User: A tryptophan sits on a greasy helix in my target, a bacterial pyridoxamine 5'-phosphate oxidase N-terminal domain-containing protein. What suits that site?

Target: MVNENPMNHDALSQFANQQYLNLESFKRDGTAVQTPLWFAEDNGTLYVYTMAKAWKVKRIRRNPRVRITPCTMRGKVTGQWVEAEAHIVDGTAAQHGQTLLLQKYGWMKQVGNIFSRLMKRERIVMTINLKT

Starting minibinder: DKNEKIKEELEELKEIAKEFLTELKKIYRQNGGNNPKLRKLIRLVKRVYKSVKKVLKKIKKGDDDTSKDFKELEKLLKKLEKMMKFFQ

This is the structural model for those sequences.
């Protein structure tokens, strides 16, 4: 493996061919809270989605600073933590994220979407951009 | 009254389970079948549907001996919620 890249290129490339990222969001007192999530990457932006009422969404609205790393389904870290910013999006950006996630996760996301609709559980999309 | 409220909630759950089952079977066919994880989910949703129907039948007949039936339904719903975590 060649380490000729700037730290930014290595930071993003570790998410290639990965099923999960672990998202760290921060409480007011600086305590980190980790959540494994599906994600899809497009042109350096990562798209994730989560329950609109989740505590991580409230934390991110207050403080968009997050850290991310590849992980297993259960959240075991498999890469390097990198600094990023997360933002809740709507409209065409949210639709783009949903399309990317549907393309990546296929029938499993179709099942999750149906279940969320039937249970009337609102979900939102967030973008994640690495800090340089 | 509280029995009427419970019946309404169970009727809603029954319809949700029925619709979910219908949609899951469509996905199963569209993906060519032979999908063990999706088949396992379909079987679980079918068990939820049957369990709700059993509780509703007892309540409509005035049968007060429903404690075991509610416990079984709760167990299945917990299992469904756990399984649905894999389908973000």
């Amino acid at each position: 493996m060649v380490n000729e890249n700037p730290m930014n290129h290595d930071a993003l490339s570790q998410f290639a061919n990965q099923q999960y990222l672990n998202l760290e969001s921060f409480k007011r007192d600086g305590t980190a809270v980790q959540t494994p999530l599906w994600f899809a990457e497009d042109n350096g932006t990562l798209y994730v989605y989560t329950m609109a009422k989740a505590w991580k969404v409230k934390r991110i609205r207050r403080n968009p600073r997050v850290r991310i790393t590849p992980c297993t389904m259960r959240g075991k870290v498999t890469g390097q933590w990198v600094e990023a910013e997360a933002h809740i999006v709507d409209g065409t950006a949210a639709q783009h994220g949903q399309t990317l996630l549907l393309q990546k996760y296929g029938w499993m996301k179709q099942v999750g979407n149906i279940f969320s609709r039937l249970m009337k559980r609102e979900r939102i999309v967030m973008t994640i951009n690495l800090k340089t | 009254d509280k029995n009427e409220k419970i019946k309404e909630e169970l009727e809603e759950l029954k319809e949700i389970a029925k619709e979910f089952l219908t949609e899951l079977k469509k996905i199963y066919r569209q993906n060519g079948g032979n999908n063990p994880k999706l088949r396992k989910l379909i079987r679980l949703v079918k068990r939820v549907y049957k369990s709700v129907k059993k509780v509703l039948k007892k309540i409509k007949k005035g049968d007060d001996d429903t404690s075991k039936d509610f416990k079984e339904l709760e167990k299945l719903l917990k299992k469904l919620e756990k399984m649905m975590k894999f389908f973000q």

Expert: That is the target's Trp107, on a helix with Val111, Ile114, Phe115 and Leu118. The binder covers these, pairs glutamates with target Arg117 and Arg121, and rests its tail against target Trp38. Every structure, gain, loss and tie here is computed rather than measured.

User: Binder Glu19 pairs with target Arg117, Glu23 touches target Ile114, and Asn31 and Phe87 meet target Trp107, the former only faintly. Is the binder improved by Glu19Tyr, Glu23Thr, Asn31Phe and Phe87Leu?

Expert: It appears not; predicted binding worsens sharply. No reliable pose emerges, so contacts cannot explain why.

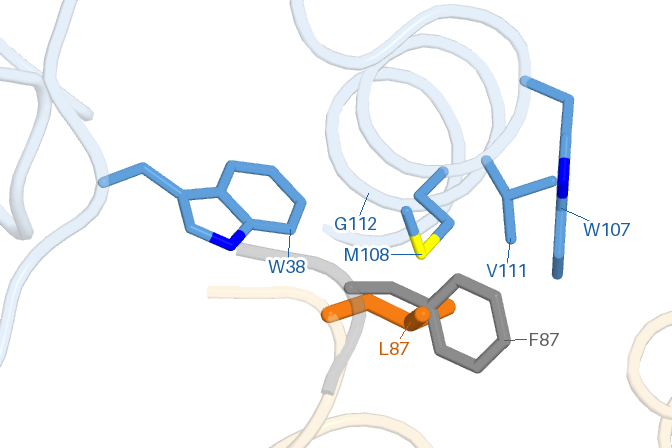
Phe87Leu, old side chain gray and new orange, with target Trp38, Trp107, Met108 and Val111 in blue. In every panel, a dashed line is a polar contact in that particular model; the text follows the consensus of the predictions, so the two can differ.

User: Binder Glu19 also touches target Leu118, and Lys37 lies against target Trp107. Does the Glu19Leu, Lys37Ala variant bind more tightly than the incumbent, our best design so far?

Expert: No, about as tightly, by prediction. Both nonpolar contacts persist, the Arg117 salt bridge goes, and the binder's tail gains a hydrogen bond to target Lys109. That bridge may be dispensable.

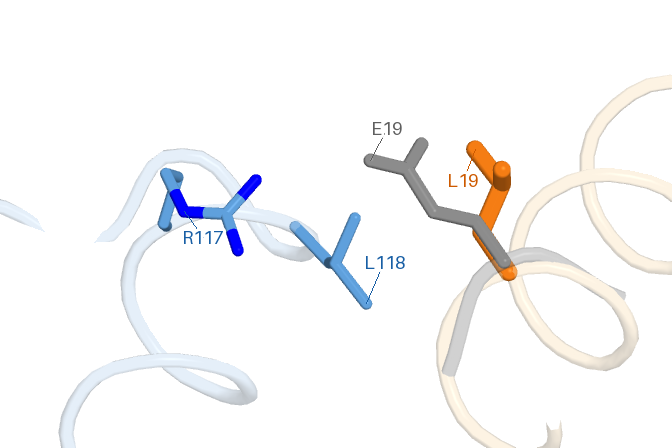
Glu19Leu with target Arg117 and Leu118.

User: Binder Ile16 grazes target Leu118, Phe20 and Phe87 cover the target helix, and Phe86 touches target Met73. Would Ile16Thr, Phe20Met, Phe86Gln and Phe87Leu make binding weaker or stronger?

Expert: Weaker, the model suggests. Met20 loses target Val111 and Ile114, Gln86 loses target Met73, Leu87 loses target Trp107, and binder Gln88 releases target Trp38. Thinner hydrophobic coverage is a plausible cause.

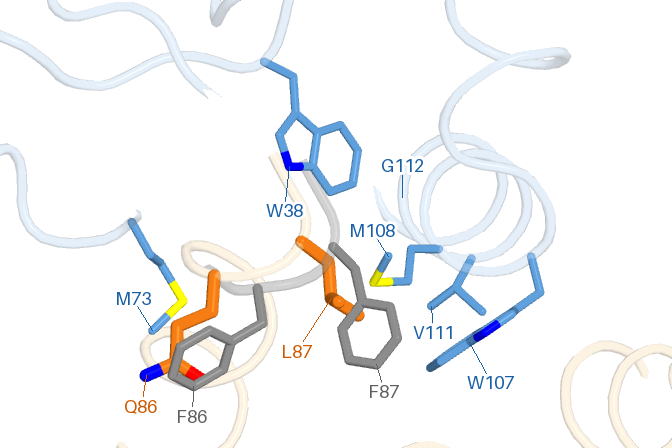
Phe87Leu and Phe86Gln with target Trp38, Met73, Trp107 and Met108.

User: Binder Phe20 and Leu24 share target Val111, Asn35 touches target Trp107, and Phe86 meets target Met73. Do Phe20Tyr, Leu24Met, Asn35Ile and Phe86Ile improve things?

Expert: Apparently not; computed binding worsens. Tyr20 adds a hydrogen bond to the target's Val111 backbone, Met24 only skims that residue, and the other two keep their partners. Burying a hydroxyl may cost more than its bond repays, though no edit is isolated.

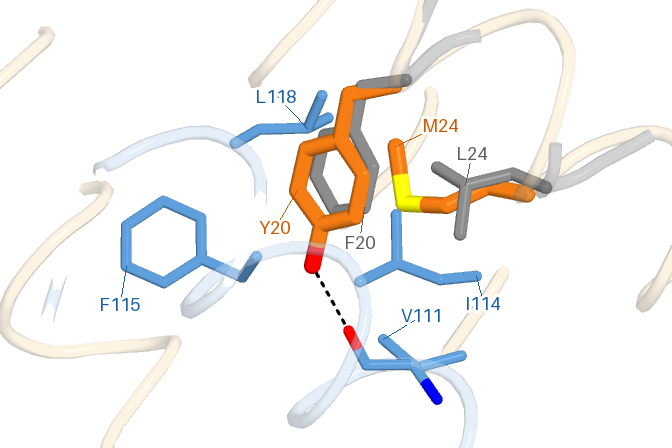
Phe20Tyr and Leu24Met with target Val111, Ile114, Phe115 and Leu118.

User: Binder Glu19 and Glu81 pair with the target's arginines, Lys37 meets target Trp107, and Leu41 brushes target Val111. Does the Glu19Ala, Lys37Arg, Leu41Asn, Glu81Phe variant bind more tightly?

Expert: No, it is predicted to bind far less tightly. Its placement is uncertain, so blaming the removed acids or the polar residue at 41 would be guesswork.

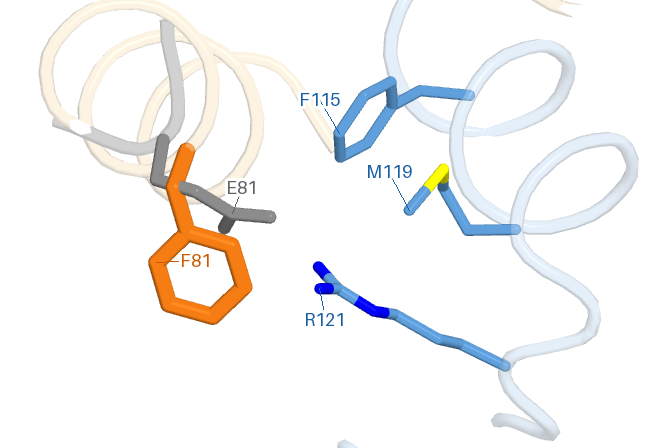
Glu81Phe, laid onto the earlier pose, with target Phe115, Met119 and Arg121.

User: Binder Ile27 rests on target Gln110 and Val111, while Asn31 hardly reaches target Trp107. Would Ile27Val with Asn31Gln bind weaker or stronger?

Expert: Stronger, by prediction, making this the incumbent. Gln31 now lies against target Trp107, while Val27 touches the helix only lightly and binder Phe20 leaves target Val111. Glutamine's extra carbon may supply the reach to the ring, although the edits come together.

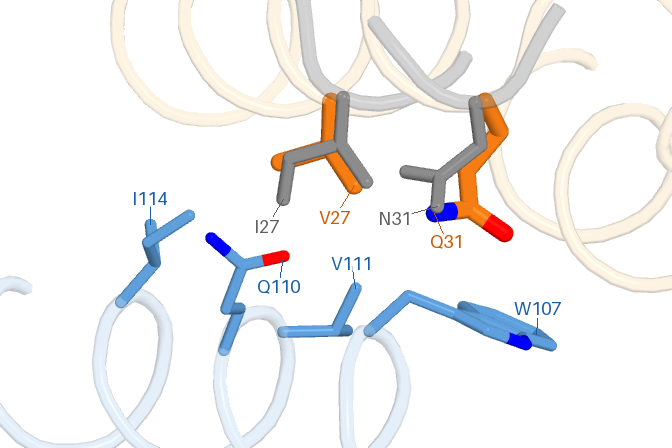
Ile27Val and Asn31Gln with target Trp107, Gln110, Val111 and Ile114.

User: Binder Gln88 here just grazes target Trp38, Tyr49 and Arg123. Is the binder improved by Gln88Arg?

Expert: It appears not; modelled binding worsens. Arg88 leans on target Trp38 and hydrogen-bonds with target Tyr49, Met73 and Arg123, so contacts do not explain the loss. Positive charge near that target arginine might.

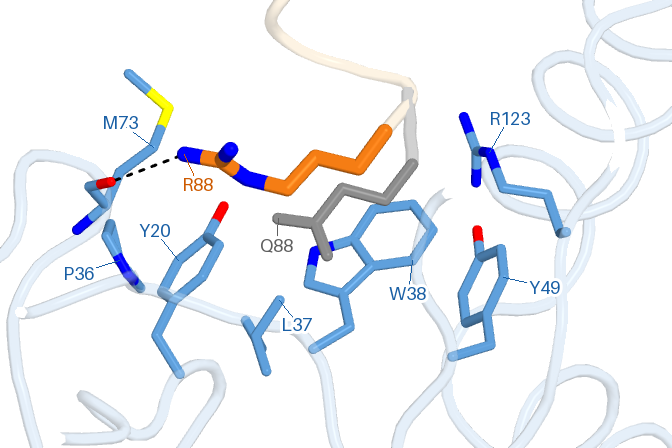
Gln88Arg with target Trp38, Tyr49, Met73 and Arg123.

User: Binder Phe20 touches target Ile114, Phe115 and Leu118. Does the Phe20Ile variant bind more tightly than the incumbent?

Expert: Yes, more tightly in the prediction, and the edit is kept. Ile20 retains target Phe115 and Leu118, and binder Leu24 and Leu41 now reach that phenylalanine too. Binder Glu23 takes over target Arg117 from Glu19, while Glu81 loses its salt bridge. The smaller side chain probably lets its neighbours close around the target's ring.

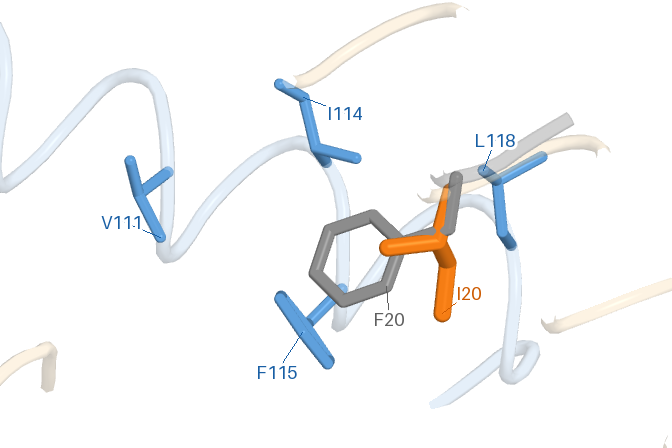
Phe20Ile with target Val111, Ile114, Phe115 and Leu118.

User: Binder Val27 skims the target helix, and Phe87 contacts target Trp107, Met108 and Val111. Would Val27Ile with Phe87Trp bind weaker or stronger?

Expert: Much weaker is the prediction. Ile27 meets target Gln110 and Ile114, and Trp87 keeps the old partners, but binder Gln88 loses target Leu37 and Trp38, hydrogen bond included. The larger ring may displace the tail.

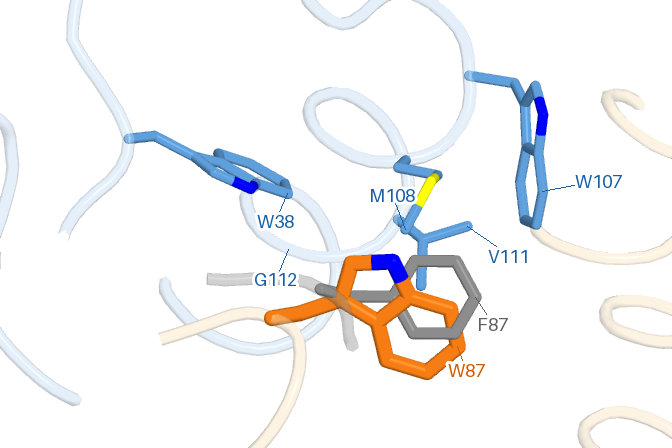
Phe87Trp with target Trp38, Trp107, Met108 and Val111.

User: Binder Leu21, Ser51 and Leu77 have no lasting target contact. In this incumbent, Gln88 touches target Leu37 and hydrogen-bonds with target Pro36, Trp38 and Arg123. Do Leu21Val, Ser51Asp, Leu77Gln and Gln88Ser improve the binder?

Expert: The predictions say so, and all four carry forward. Ser88 bonds backbone to backbone with target Trp38. Binder Leu24 gains target Ile114, Leu80 shifts from target Phe115 to Met119, and Glu81 regains target Arg121, though Phe87 leaves target Trp107. A short terminal side chain may seat the tail better, or the other edits may adjust the helices.

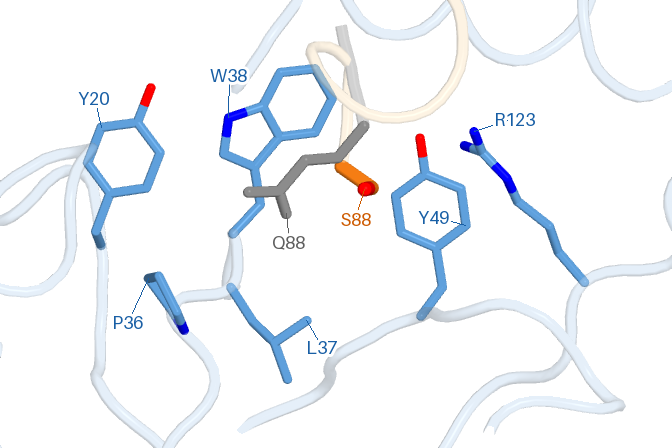
Gln88Ser with target Pro36, Leu37, Trp38 and Arg123.

User: Binder Glu19 and Ile20 touch target Leu118, Glu81 pairs with target Arg121, and Met84 nestles among target Met51, Phe115, Ser116, Met119 and Arg121. Does the Glu19Ser, Ile20Leu, Glu81Ala, Met84Arg variant bind more tightly?

Expert: No, far less tightly, as modelled. Ser19 and Leu20 keep their contacts, but Ala81 loses the bridge, and Arg84 puts positive charge beside target Arg121. Trading attraction for repulsion probably contributes.

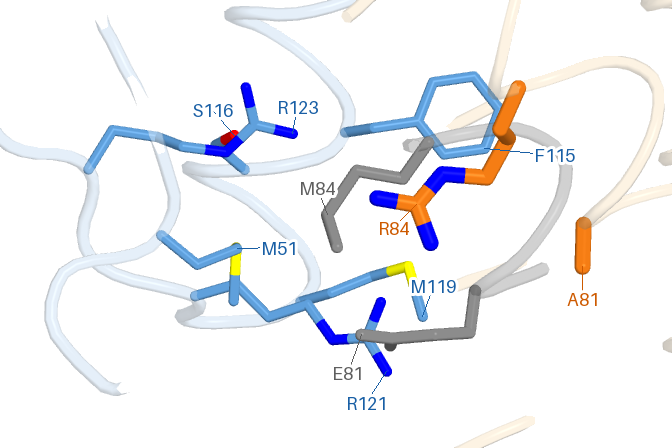
Met84Arg and Glu81Ala with target Met51, Phe115, Met119 and Arg121.

User: Binder Ile16 only brushes target Leu118 and Met119. Would Ile16Val bind weaker or stronger?

Expert: Probably neither; predicted binding is roughly equal, so Ile16 stays. Valine settles against both residues, but these contacts seem to add little.

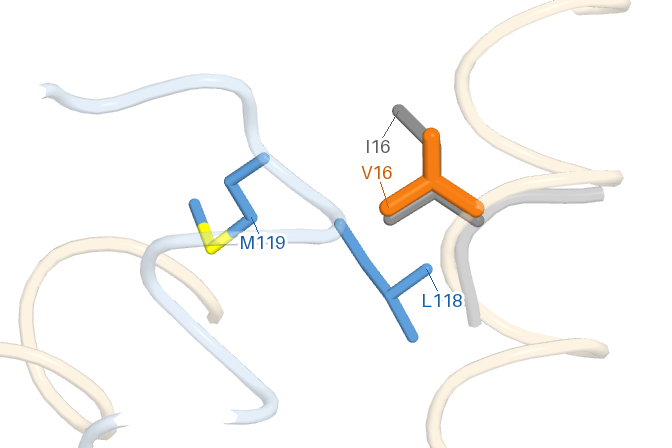
Ile16Val with target Leu118 and Met119.

User: Binder Glu19 touches target Leu118, Gln31 and Leu38 meet target Trp107, and Val45 meets target Phe115. Is the binder improved by Glu19Phe, Gln31Lys, Leu38Pro and Val45Lys?

Expert: It appears not; predicted binding worsens greatly, with no trustworthy pose. Proline could disrupt the binder's second helix, and lysine at 45 could bury a charge, but both are conjecture.

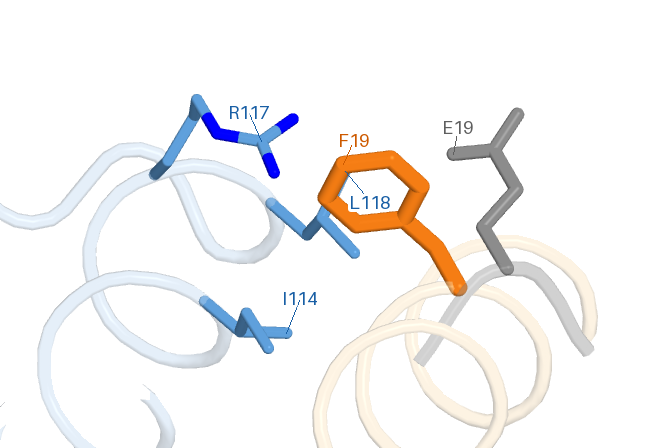
Glu19Phe, laid onto the earlier pose, with target Ile114, Arg117 and Leu118.

User: Binder Asn3 makes no persistent target contact. Does the Asn3His variant bind more tightly?

Expert: No, less tightly, by computation. His3 makes none either, so the interface offers no explanation.

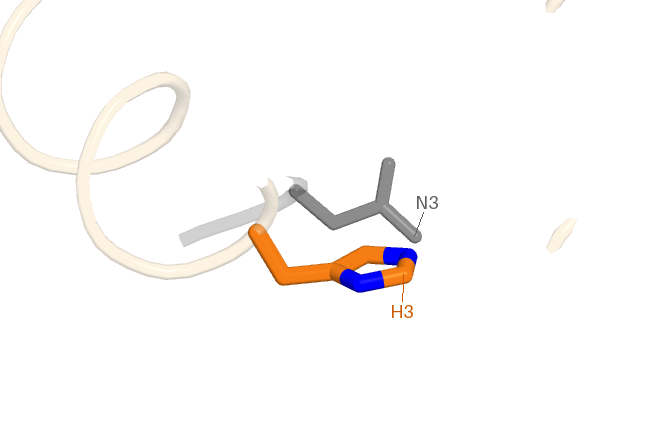
Asn3His, with no target residue near enough to draw.

User: Binder Glu81 forms a salt bridge with target Arg121. Would Glu81Leu bind weaker or stronger?

Expert: Probably neither; they are expected to be about equal, and Glu81 stays. Leucine lies against target Met119 and Arg121, so nonpolar contact may compensate for the lost charge pair.

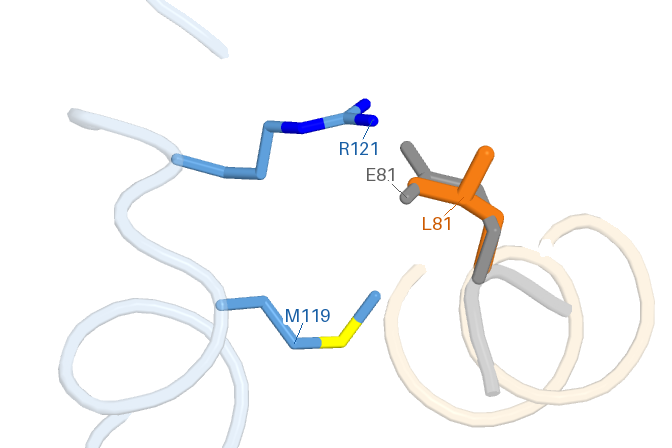
Glu81Leu with target Met119 and Arg121.

User: Binder Leu41 and Met83 both press against target Phe115. Do Leu41Lys and Met83Leu improve the binder?

Expert: It appears not; modelled binding falls steeply. Neither new residue holds the target, binder Leu24 loses target Ile114 and Phe115, and Leu80 loses target Met119. The hydrophobic enclosure around the ring seems to open, through either edit or both.

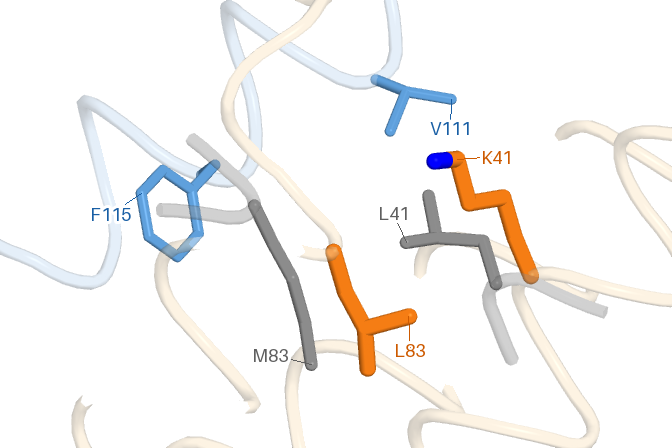
Leu41Lys and Met83Leu with target Val111 and Phe115.

User: Which design is best overall, and what does this target want?

Expert: The best carries Phe20Ile, Leu21Val, Ile27Val, Asn31Gln, Ser51Asp, Leu77Gln and Gln88Ser. It is predicted to bind far better than the start, with a confidently modelled interface.

Final sequence: DKNEKIKEELEELKEIAKEIVTELKKVYRQQGGNNPKLRKLIRLVKRVYKDVKKVLKKIKKGDDDTSKDFKELEKLQKKLEKMMKFFS

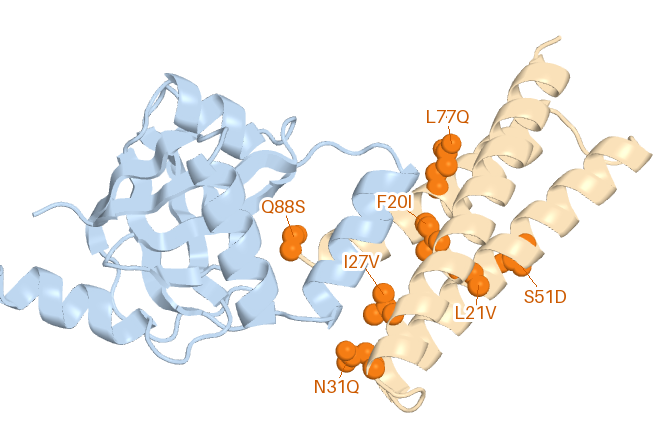
The final complex, target pale blue and binder pale orange, with side chains changed from the start as orange spheres.

The predictions favor surrounding target Phe115 with nonaromatic, hydrophobic side chains: binder Ile20, Leu24, Leu41, Val45, Met83 and Met84. Isoleucine over phenylalanine at 20 is the only gain traced to a single edit. Target Trp107 is covered by binder Gln31, Asn35, Lys37 and Leu38, with the small Val27 nearby.

At the binder's end, the favored design has Phe86 on target Met73, Phe87 among target Trp38, Met108 and Val111, and a small Ser88 bonding to the target's backbone. Binder Glu23 and Glu81 pair with target Arg117 and Arg121, though leucine serves about equally at 81.

The predictions disfavor arginine at binder position 88 and, for no evident reason, histidine at 3. Less certainly, since these edits come in groups, they argue against polar or charged residues at 41, 45 and 84, proline at 38, and replacing Phe86 or Phe87.